# Side-chain substitutions in a minibinder against a DinB family protein

A surface rich in charged and polar side chains is hard to bind, because those groups are already well solvated. A binder must replace the water it displaces with suitable partners, while covering whatever nonpolar surface lies between them. The site considered here, on a DinB family protein from Acidobacteriaceae, posed this problem with a mixture of arginines, histidines, carboxylates and scattered hydrophobic residues.

Target sequence: MTLAERLLPELEQQLANTRKVLHEVPDGRNDFAPHEKSMPLTRLAGHTAELVGFATLHLTVPSINMGTPEDPRKILRMGLKADLLTEFEGMAARLVETLKATSDAAFDEEYTLLRQGNVVIRTTRYGAYRTLFLDHMIHHRAQLGVYLRLMGEKVPATFGPSADEK

Starting sequence of the 86-residue helical minibinder: GYDFDPEDEESVVEYLKKNLLEEEMEVMEYFLEAVAQNPDLSEEELAKKADNVLAWIYSEYGAGMFSEEFKEQLHMAALSLARIRR

Co-folded model of the target and the binder:
């Protein structure tokens, strides 16, 4: 089995889980934060979704230079949940197709993340996909689950049942 | 010294826009709005709030990605802008 074939079931499961969590985010609470050091909901929800779009870039370009005119990233904030979900679904569909087309050799290629010309991370495309996207999305999605609980919203089951969903 | 004039709002804003990513600048603006809504904050409280907003920015890339000199520049820029807009 190719690496893409091994990763695809996990990606589909985690995208479905992220969709469930984003679906429960309420409109009208965009400036909610549990603490002054925490992102507001508008940015946390946007950031969780935008990582899916970044993942396609991690698999298709050799580098991203953040904070330059050439920066290809689409940075998101949630306005309305429906608009964010629309963006998420487009990015998710593109990522699934990109993953299916990614060869084992492509996964071994070098990937570089820069900030205004300075190297932040030098890794493989696999390393970028795993760490900068998948692990990162699950991390922020877990934070969203806590935000949902604090706001009195339903917390979906993702890794087994929650108090609100079996 | 600093790469901006701490008393000149335009100088501080230009510095922040040059050195923060667009998404980081949005977080900074959220902080500044909160400061503007609480004009009675002490200098100590402003300094703590400036540290808090930057802690989030630093956490995304790990502490070792930014030099101590750059962190000090950002802290003073955030604090300067908070003082101006308070």
């Amino acid at each position: 089995m190719t690496l893409a074939e091994r990763l695809l079931p996990e990606l589909e499961q985690q995208l479905a889980n992220t969709r469930k969590v984003l679906h429960e985010v309420p409109d009208g609470r965009n400036d909610f934060a549990p603490h002054e050091k925490s992102m507001p909901l508008t940015r946390l929800a946007g950031h969780t979704a935008e990582l899916v779009g970044f993942a396609t870039l991690h698999l298709t370009v050799p580098s991203i230079n953040m904070g330059t005119p050439e920066d290809p990233r689409k940075i998101l904030r949630m306005g309305l949940k429906a608009d964010l979900l629309t963006e998420f679904e487009g990015m998710a569909a593109r990522l699934v197709e990109t993953l299916k087309a990614t060869s084992d050799a492509a996964f071994d290629e070098e990937y570089t993340l820069l900030r205004q010309g300075n190297v932040v991370i030098r890794t493989t495309r696999y390393g970028a996909y795993r760490t900068l996207f998948l692990d990162h999305m699950i991390h922020h999605r877990a934070q969203l689950g806590v935000y949902l609980r604090l706001m009195g919203e339903k917390v979906p089951a993702t890794f087994g049942p929650s108090a609100d969903e079996k | 010294g600093y790469d901006f004039d701490p008393e000149d709002e335009e100088s501080v804003v230009e510095y922040l826009k040059k050195n923060l990513l667009e998404e980081e600048m949005e977080v900074m603006e959220y902080f500044l709005e909160a400061v503007a809504q609480n004009p009675d904050l002490s200098e100590e409280e402003l300094a703590k709030k400036a540290d808090n907003v930057l802690a989030w920015i630093y956490s995304e890339y790990g502490a070792g990605m930014f030099s101590e000199e750059f962190k000090e520049q950002l802290h003073m820029a955030a604090l300067s802008l908070a003082r101006i807009r308070r």

All structures were computed, and the binding outcomes are predictions drawn from them rather than measurements. Each mutant was compared with the parent sequence, meaning the best design up to that point.

## Y30G

By the model's reckoning, the Y30G mutant was a weaker binder than the parent sequence. Tyr30, in binder helix 2, had rested against target Asp31 and Pro40, and with glycine there the complex could not be placed reliably. Glycine removes the ring and also favors helices poorly, so either effect could have contributed. Tyr30 was retained.

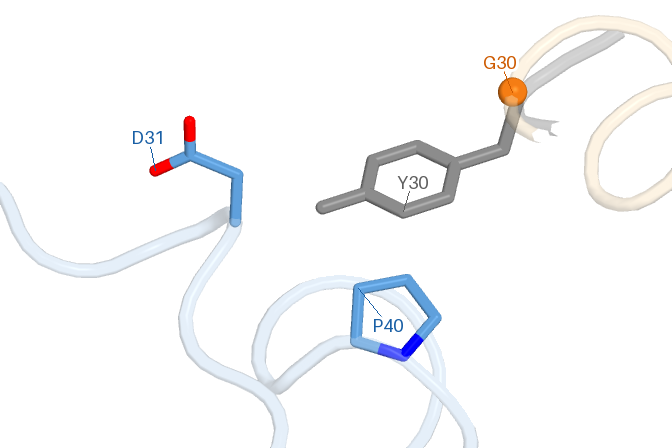
Y30G laid onto the parent's pose, with the old side chain in gray, the new residue in orange, and target Asp31 and Pro40 in blue. Throughout, dashed lines are the polar contacts of just the one model drawn; the description keeps to bonds found in a majority of the models.

## E60F

Taken on its own, E60F appeared roughly neutral for predicted binding. Glu60, in binder helix 3, had hydrogen-bonded to target His47 and His136, whereas phenylalanine found no lasting partner. Binder Tyr61 exchanged its contact with target Met66 for packing and hydrogen bonding with Arg115, and binder Met65 left target Val120. The gains may have offset the losses. The parent sequence was unchanged.

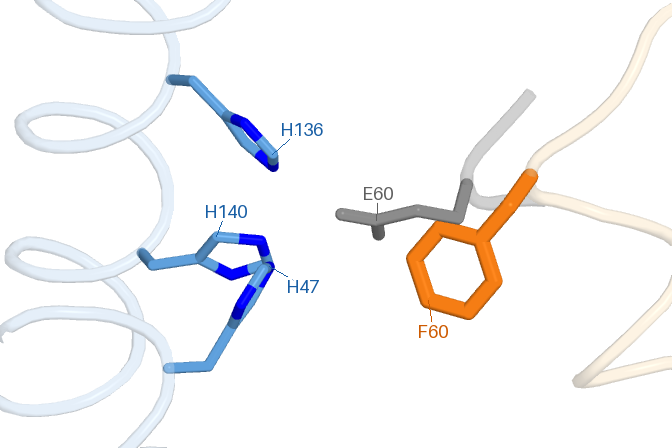
E60F beside target His47, His136 and His140.

## E23D

The prediction for E23D was simple: it bound the target worse. Glu23, in binder helix 2, had formed a salt bridge with target Arg73 and lain against Ile75. The mutant gave no dependable binding geometry and was set aside. Aspartate keeps the charge but is one methylene shorter, which suggests that reach mattered.

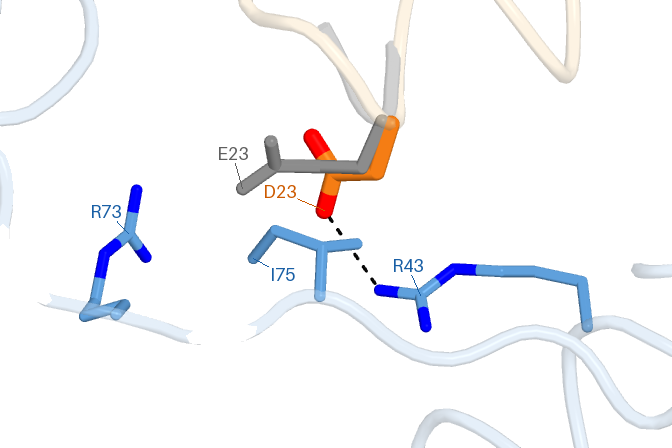
E23D with target Arg43, Arg73 and Ile75.

## E23D and N52D

The model rated the E23D/N52D mutant a weaker binder than the parent sequence. Besides shortening binder Glu23, it altered Asn52 in helix 3, which had hydrogen-bonded to target Glu36 and touched Lys37. Aspartate there might repel Glu36, but the bound arrangement was uncertain, and E23D was already unfavorable alone. Neither substitution was kept.

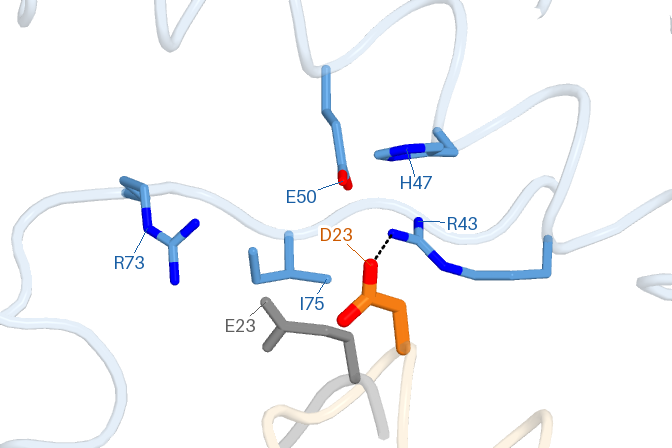
The E23D site of the double mutant, with target residues including Arg43, Arg73 and Ile75.

## A55V and W56V

Taken together, A55V and W56V appeared to favor binding in the model. In binder helix 3, Trp56 had contacted target Met39, while the smaller Val56 lay along Lys37, Ser38 and Met39. Position 55 made no persistent target contact before or after. A compact branched side chain may fit this target loop more closely than an indole, although this mutant could not apportion the credit. Both valines entered the parent sequence.

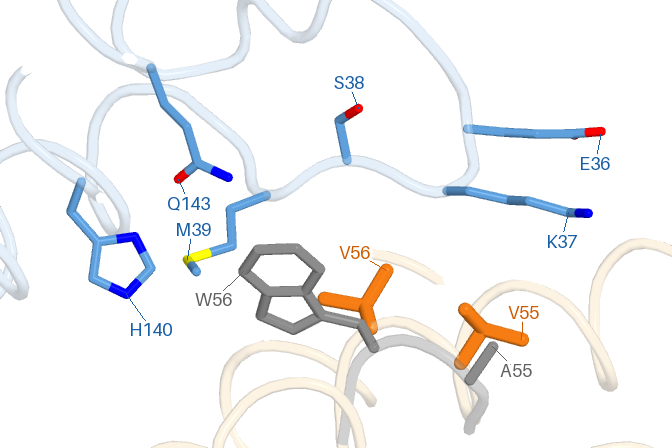
W56V and A55V with target Glu36 through Met39, His140 and Gln143.

## M65I

For M65I, the computed result was better binding. Met65, in a binder loop, had packed against target Val120. Isoleucine only grazed Val120 and Arg115, but binder Tyr61 now reached Val120 as well. The benefit may therefore have been indirect, with the less flexible side chain helping to arrange the loop. Ile65 was carried forward.

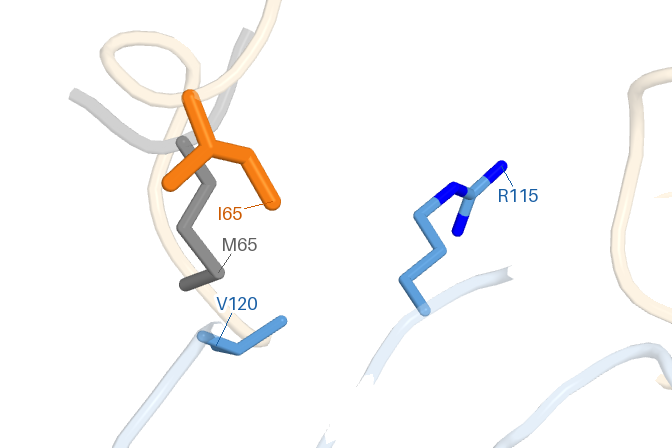
M65I near target Arg115 and Val120.

## Y30E and F66S

By the model's estimate, the Y30E/F66S mutant was a far weaker binder than the parent sequence. Binder Tyr30 had covered target Asp31, Pro40 and Thr42, whereas glutamate paired with Arg77 instead. In the binder loop, serine lost the contact Phe66 had made with target Arg115. Among other shifts, binder Glu60 left target His47 and binder Tyr61 gained a hydrogen bond to target Arg43. The new interactions apparently could not replace the aromatic packing, and both rings were retained.

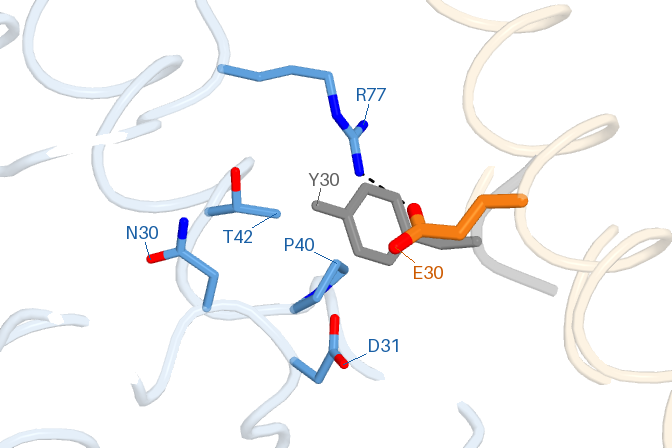
Y30E with target Asn30, Asp31, Pro40, Thr42 and Arg77.

## V55A

On its own, the reversion V55A was predicted to disfavor binding. Alanine in binder helix 3 touched target Lys37, although valine had made no steady contact. Elsewhere, binder Glu60 traded its hydrogen bonds to target His47 and His136 for a salt bridge with Arg43, and binder Tyr30 lost target Thr42. Val55 thus seemed to contribute in its own right, perhaps by influencing how the helix sat, and it stayed.

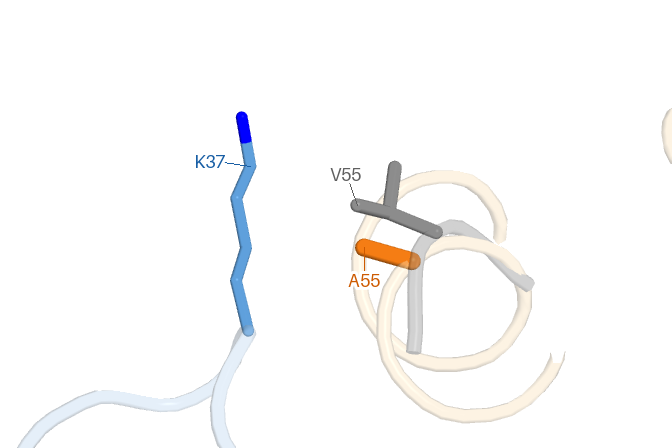
V55A beside target Lys37.

## L21E and N52Q

With L21E and N52Q, the modeled outcome was much worse binding. Leu21, in the loop between binder helices 1 and 2, had nestled against target Met66 and Arg115, while binder Asn52 had engaged target Glu36 and Lys37. No trustworthy complex emerged, and the pair was dropped. Placing a carboxylate against methionine was plausibly costly, but the longer amide at position 52 could also have interfered.

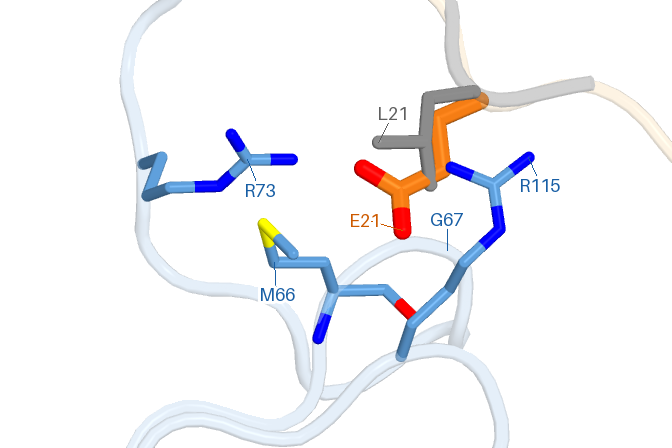
L21E laid onto the parent's pose, with target Met66, Gly67, Arg73 and Arg115.

## G62P

The model judged G62P a stronger binder than the parent sequence. Gly62, in the loop after binder helix 3, had lacked a stable target contact, whereas proline packed against target Val120. Binder Tyr61 gave up target Leu113 but gained packing and a hydrogen bond with Arg115, and binder Lys49 settled against target Glu36. Proline adds nonpolar surface and restricts the backbone, so it may have both filled space and preorganized the loop. It joined the parent sequence.

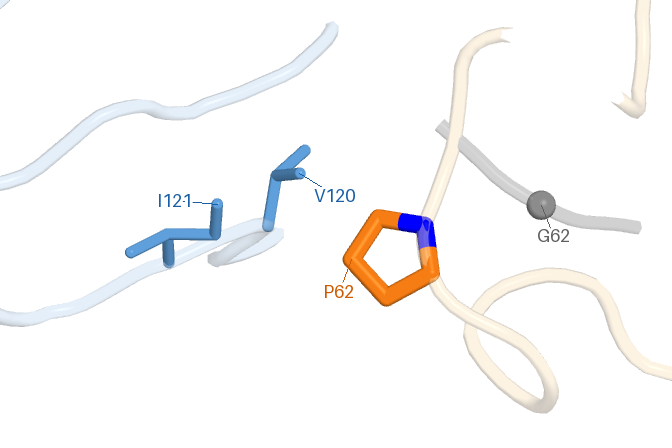
G62P with target Val120 and Ile121.

## E23D and Y30D

In combination, E23D and Y30D appeared to weaken predicted binding. In binder helix 2, Asp23 still touched target Ile75 but paired with Arg43 rather than Arg73. Binder Asp30 formed a salt bridge with target Arg77 in place of the tyrosine's packing, and binder Val56 lost target Met39. Charge pairing again seemed a poor substitute for reach and shape. Neither substitution was adopted.

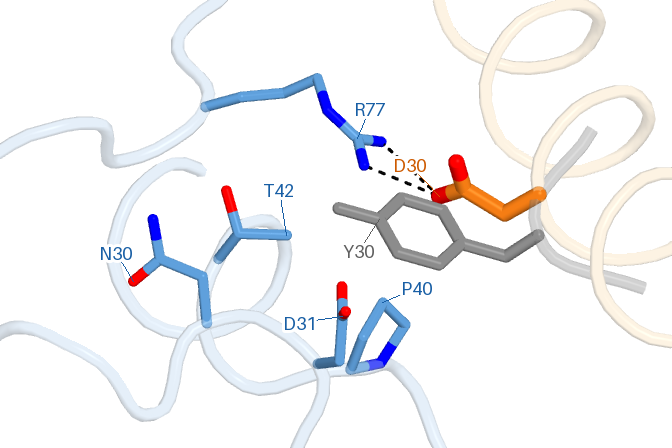
Y30D with target Asn30, Asp31, Pro40, Thr42 and Arg77.

## K18Y

The prediction for K18Y was that it bound the target far worse. Position 18, in binder helix 1, kept its backbone hydrogen bond to target Gln116, and the only contact lost was the packing of binder Lys49 against target Glu36. The contacts did not explain so large an effect. Lys18 was retained.

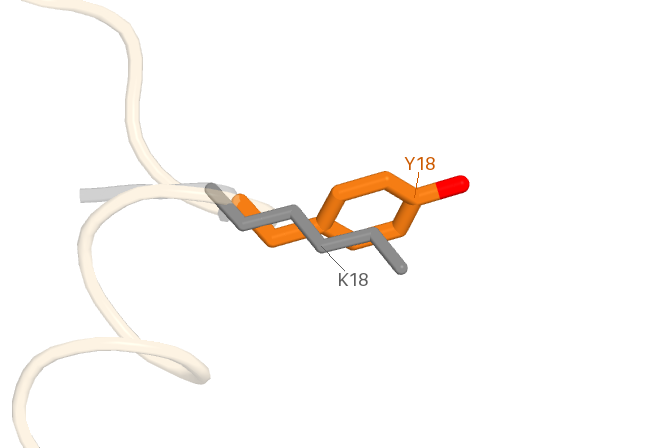
K18Y, with no target residue near enough to be drawn.

## Y30E and E60F

As modeled, the Y30E/E60F mutant was a much weaker binder than the parent sequence. Binder Glu30 again paired with target Arg77 at the expense of the ring's contacts. Binder Phe60 lay against target Met39 and Arg43 and made a backbone hydrogen bond to His47, but lacked glutamate's bonds to His136 and His140. Binder Tyr61 also lost its hydrogen bond to target Arg115. Since E60F had been neutral in an earlier background, Y30E was the likelier cause, though this was not established. Both were discarded.

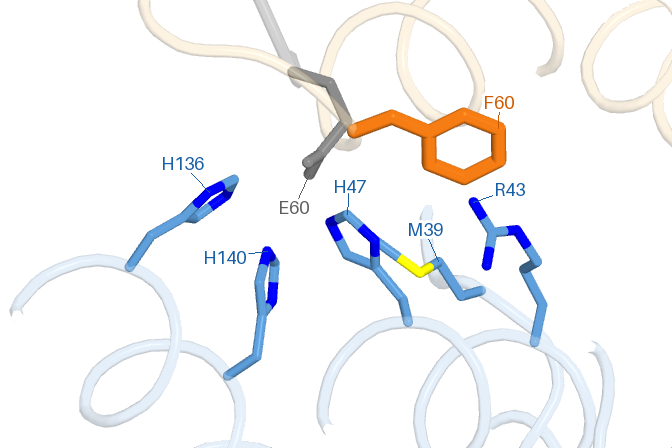
E60F with target Met39, Arg43, His47, His136 and His140.

## N19Q and L21D

Taken as a pair, N19Q and L21D strongly disfavored computed binding. Asn19, in binder helix 1, had made a backbone hydrogen bond to target Arg115, which binder Leu21 contacted along with target Met66. The mutant had no well-defined docking arrangement and was not kept. Glutamine could in principle preserve a backbone bond, so the acid at position 21 was the more suspect change, although it was not tested alone.

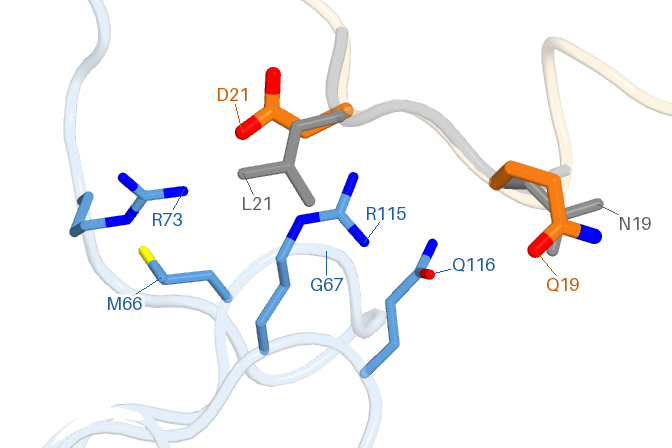
L21D and N19Q laid onto the parent's pose, with target Met66, Gly67, Arg73, Arg115 and Gln116.

## E24Q

For E24Q, the prediction came down to much worse binding. Glu24, in binder helix 2, had formed a salt bridge with target Arg115, and with glutamine the binder could not be positioned with confidence. Because glutamine preserves size and much of the hydrogen-bonding capacity, the negative charge was probably the essential feature. Glu24 stayed.

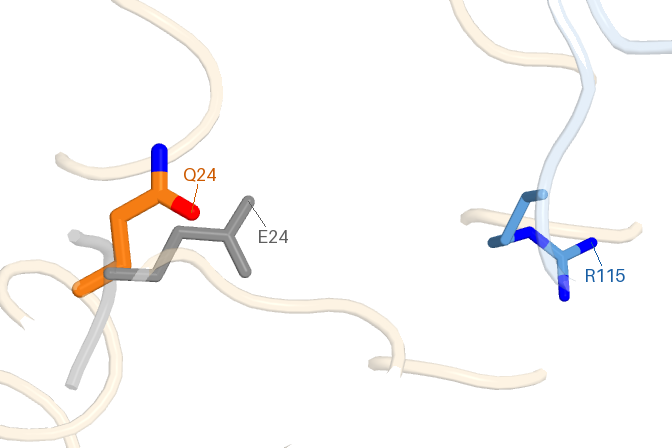
E24Q beside target Arg115.

## A55V, W56V, G62P and M65I together

The best design overall carried these four substitutions. Its predicted binding ranked far above that of the starting sequence, and its interface was modeled with confidence.

Final sequence: GYDFDPEDEESVVEYLKKNLLEEEMEVMEYFLEAVAQNPDLSEEELAKKADNVLVVIYSEYPAGIFSEEFKEQLHMAALSLARIRR

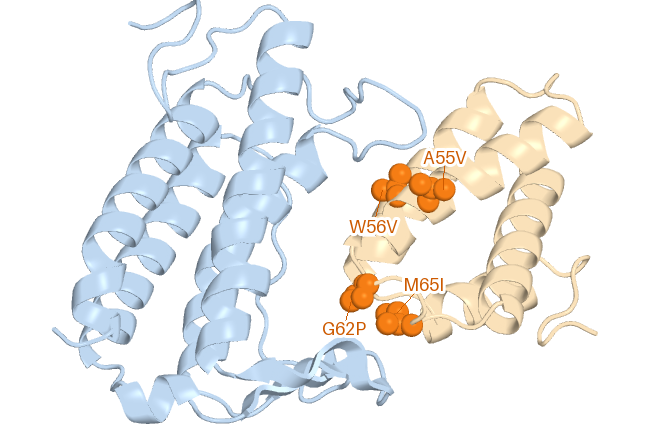
The final complex, with the target in pale blue, the binder in pale orange, and side chains that differ from the start as orange spheres.

## What the target asks of a binder

The predictions favored glutamates at binder positions 23 and 24, the first apparently for its reach to target Arg73 and the second for its charge against Arg115. That arginine was also flanked by binder Leu21, Tyr61 and Phe66, while binder Tyr30 supplied an aromatic face to the patch around target Pro40.

In binder helix 3, they favored valines at positions 55 and 56, alongside Lys49 and Asn52 as partners for target Glu36. Binder Glu60 engaged the target histidines, although phenylalanine was tolerated there in the starting background. In the following binder loop, the conformationally restricted, nonpolar Pro62 and Ile65 were preferred near target Val120.

The predictions argued against shortening binder Glu23, neutralizing Glu24, removing the ring of Tyr30, returning Val55 to alanine or placing tyrosine at position 18. Acids at position 21, serine at 66, glutamine at 19 and replacements of Asn52 were also best avoided, though that evidence came only from double mutants.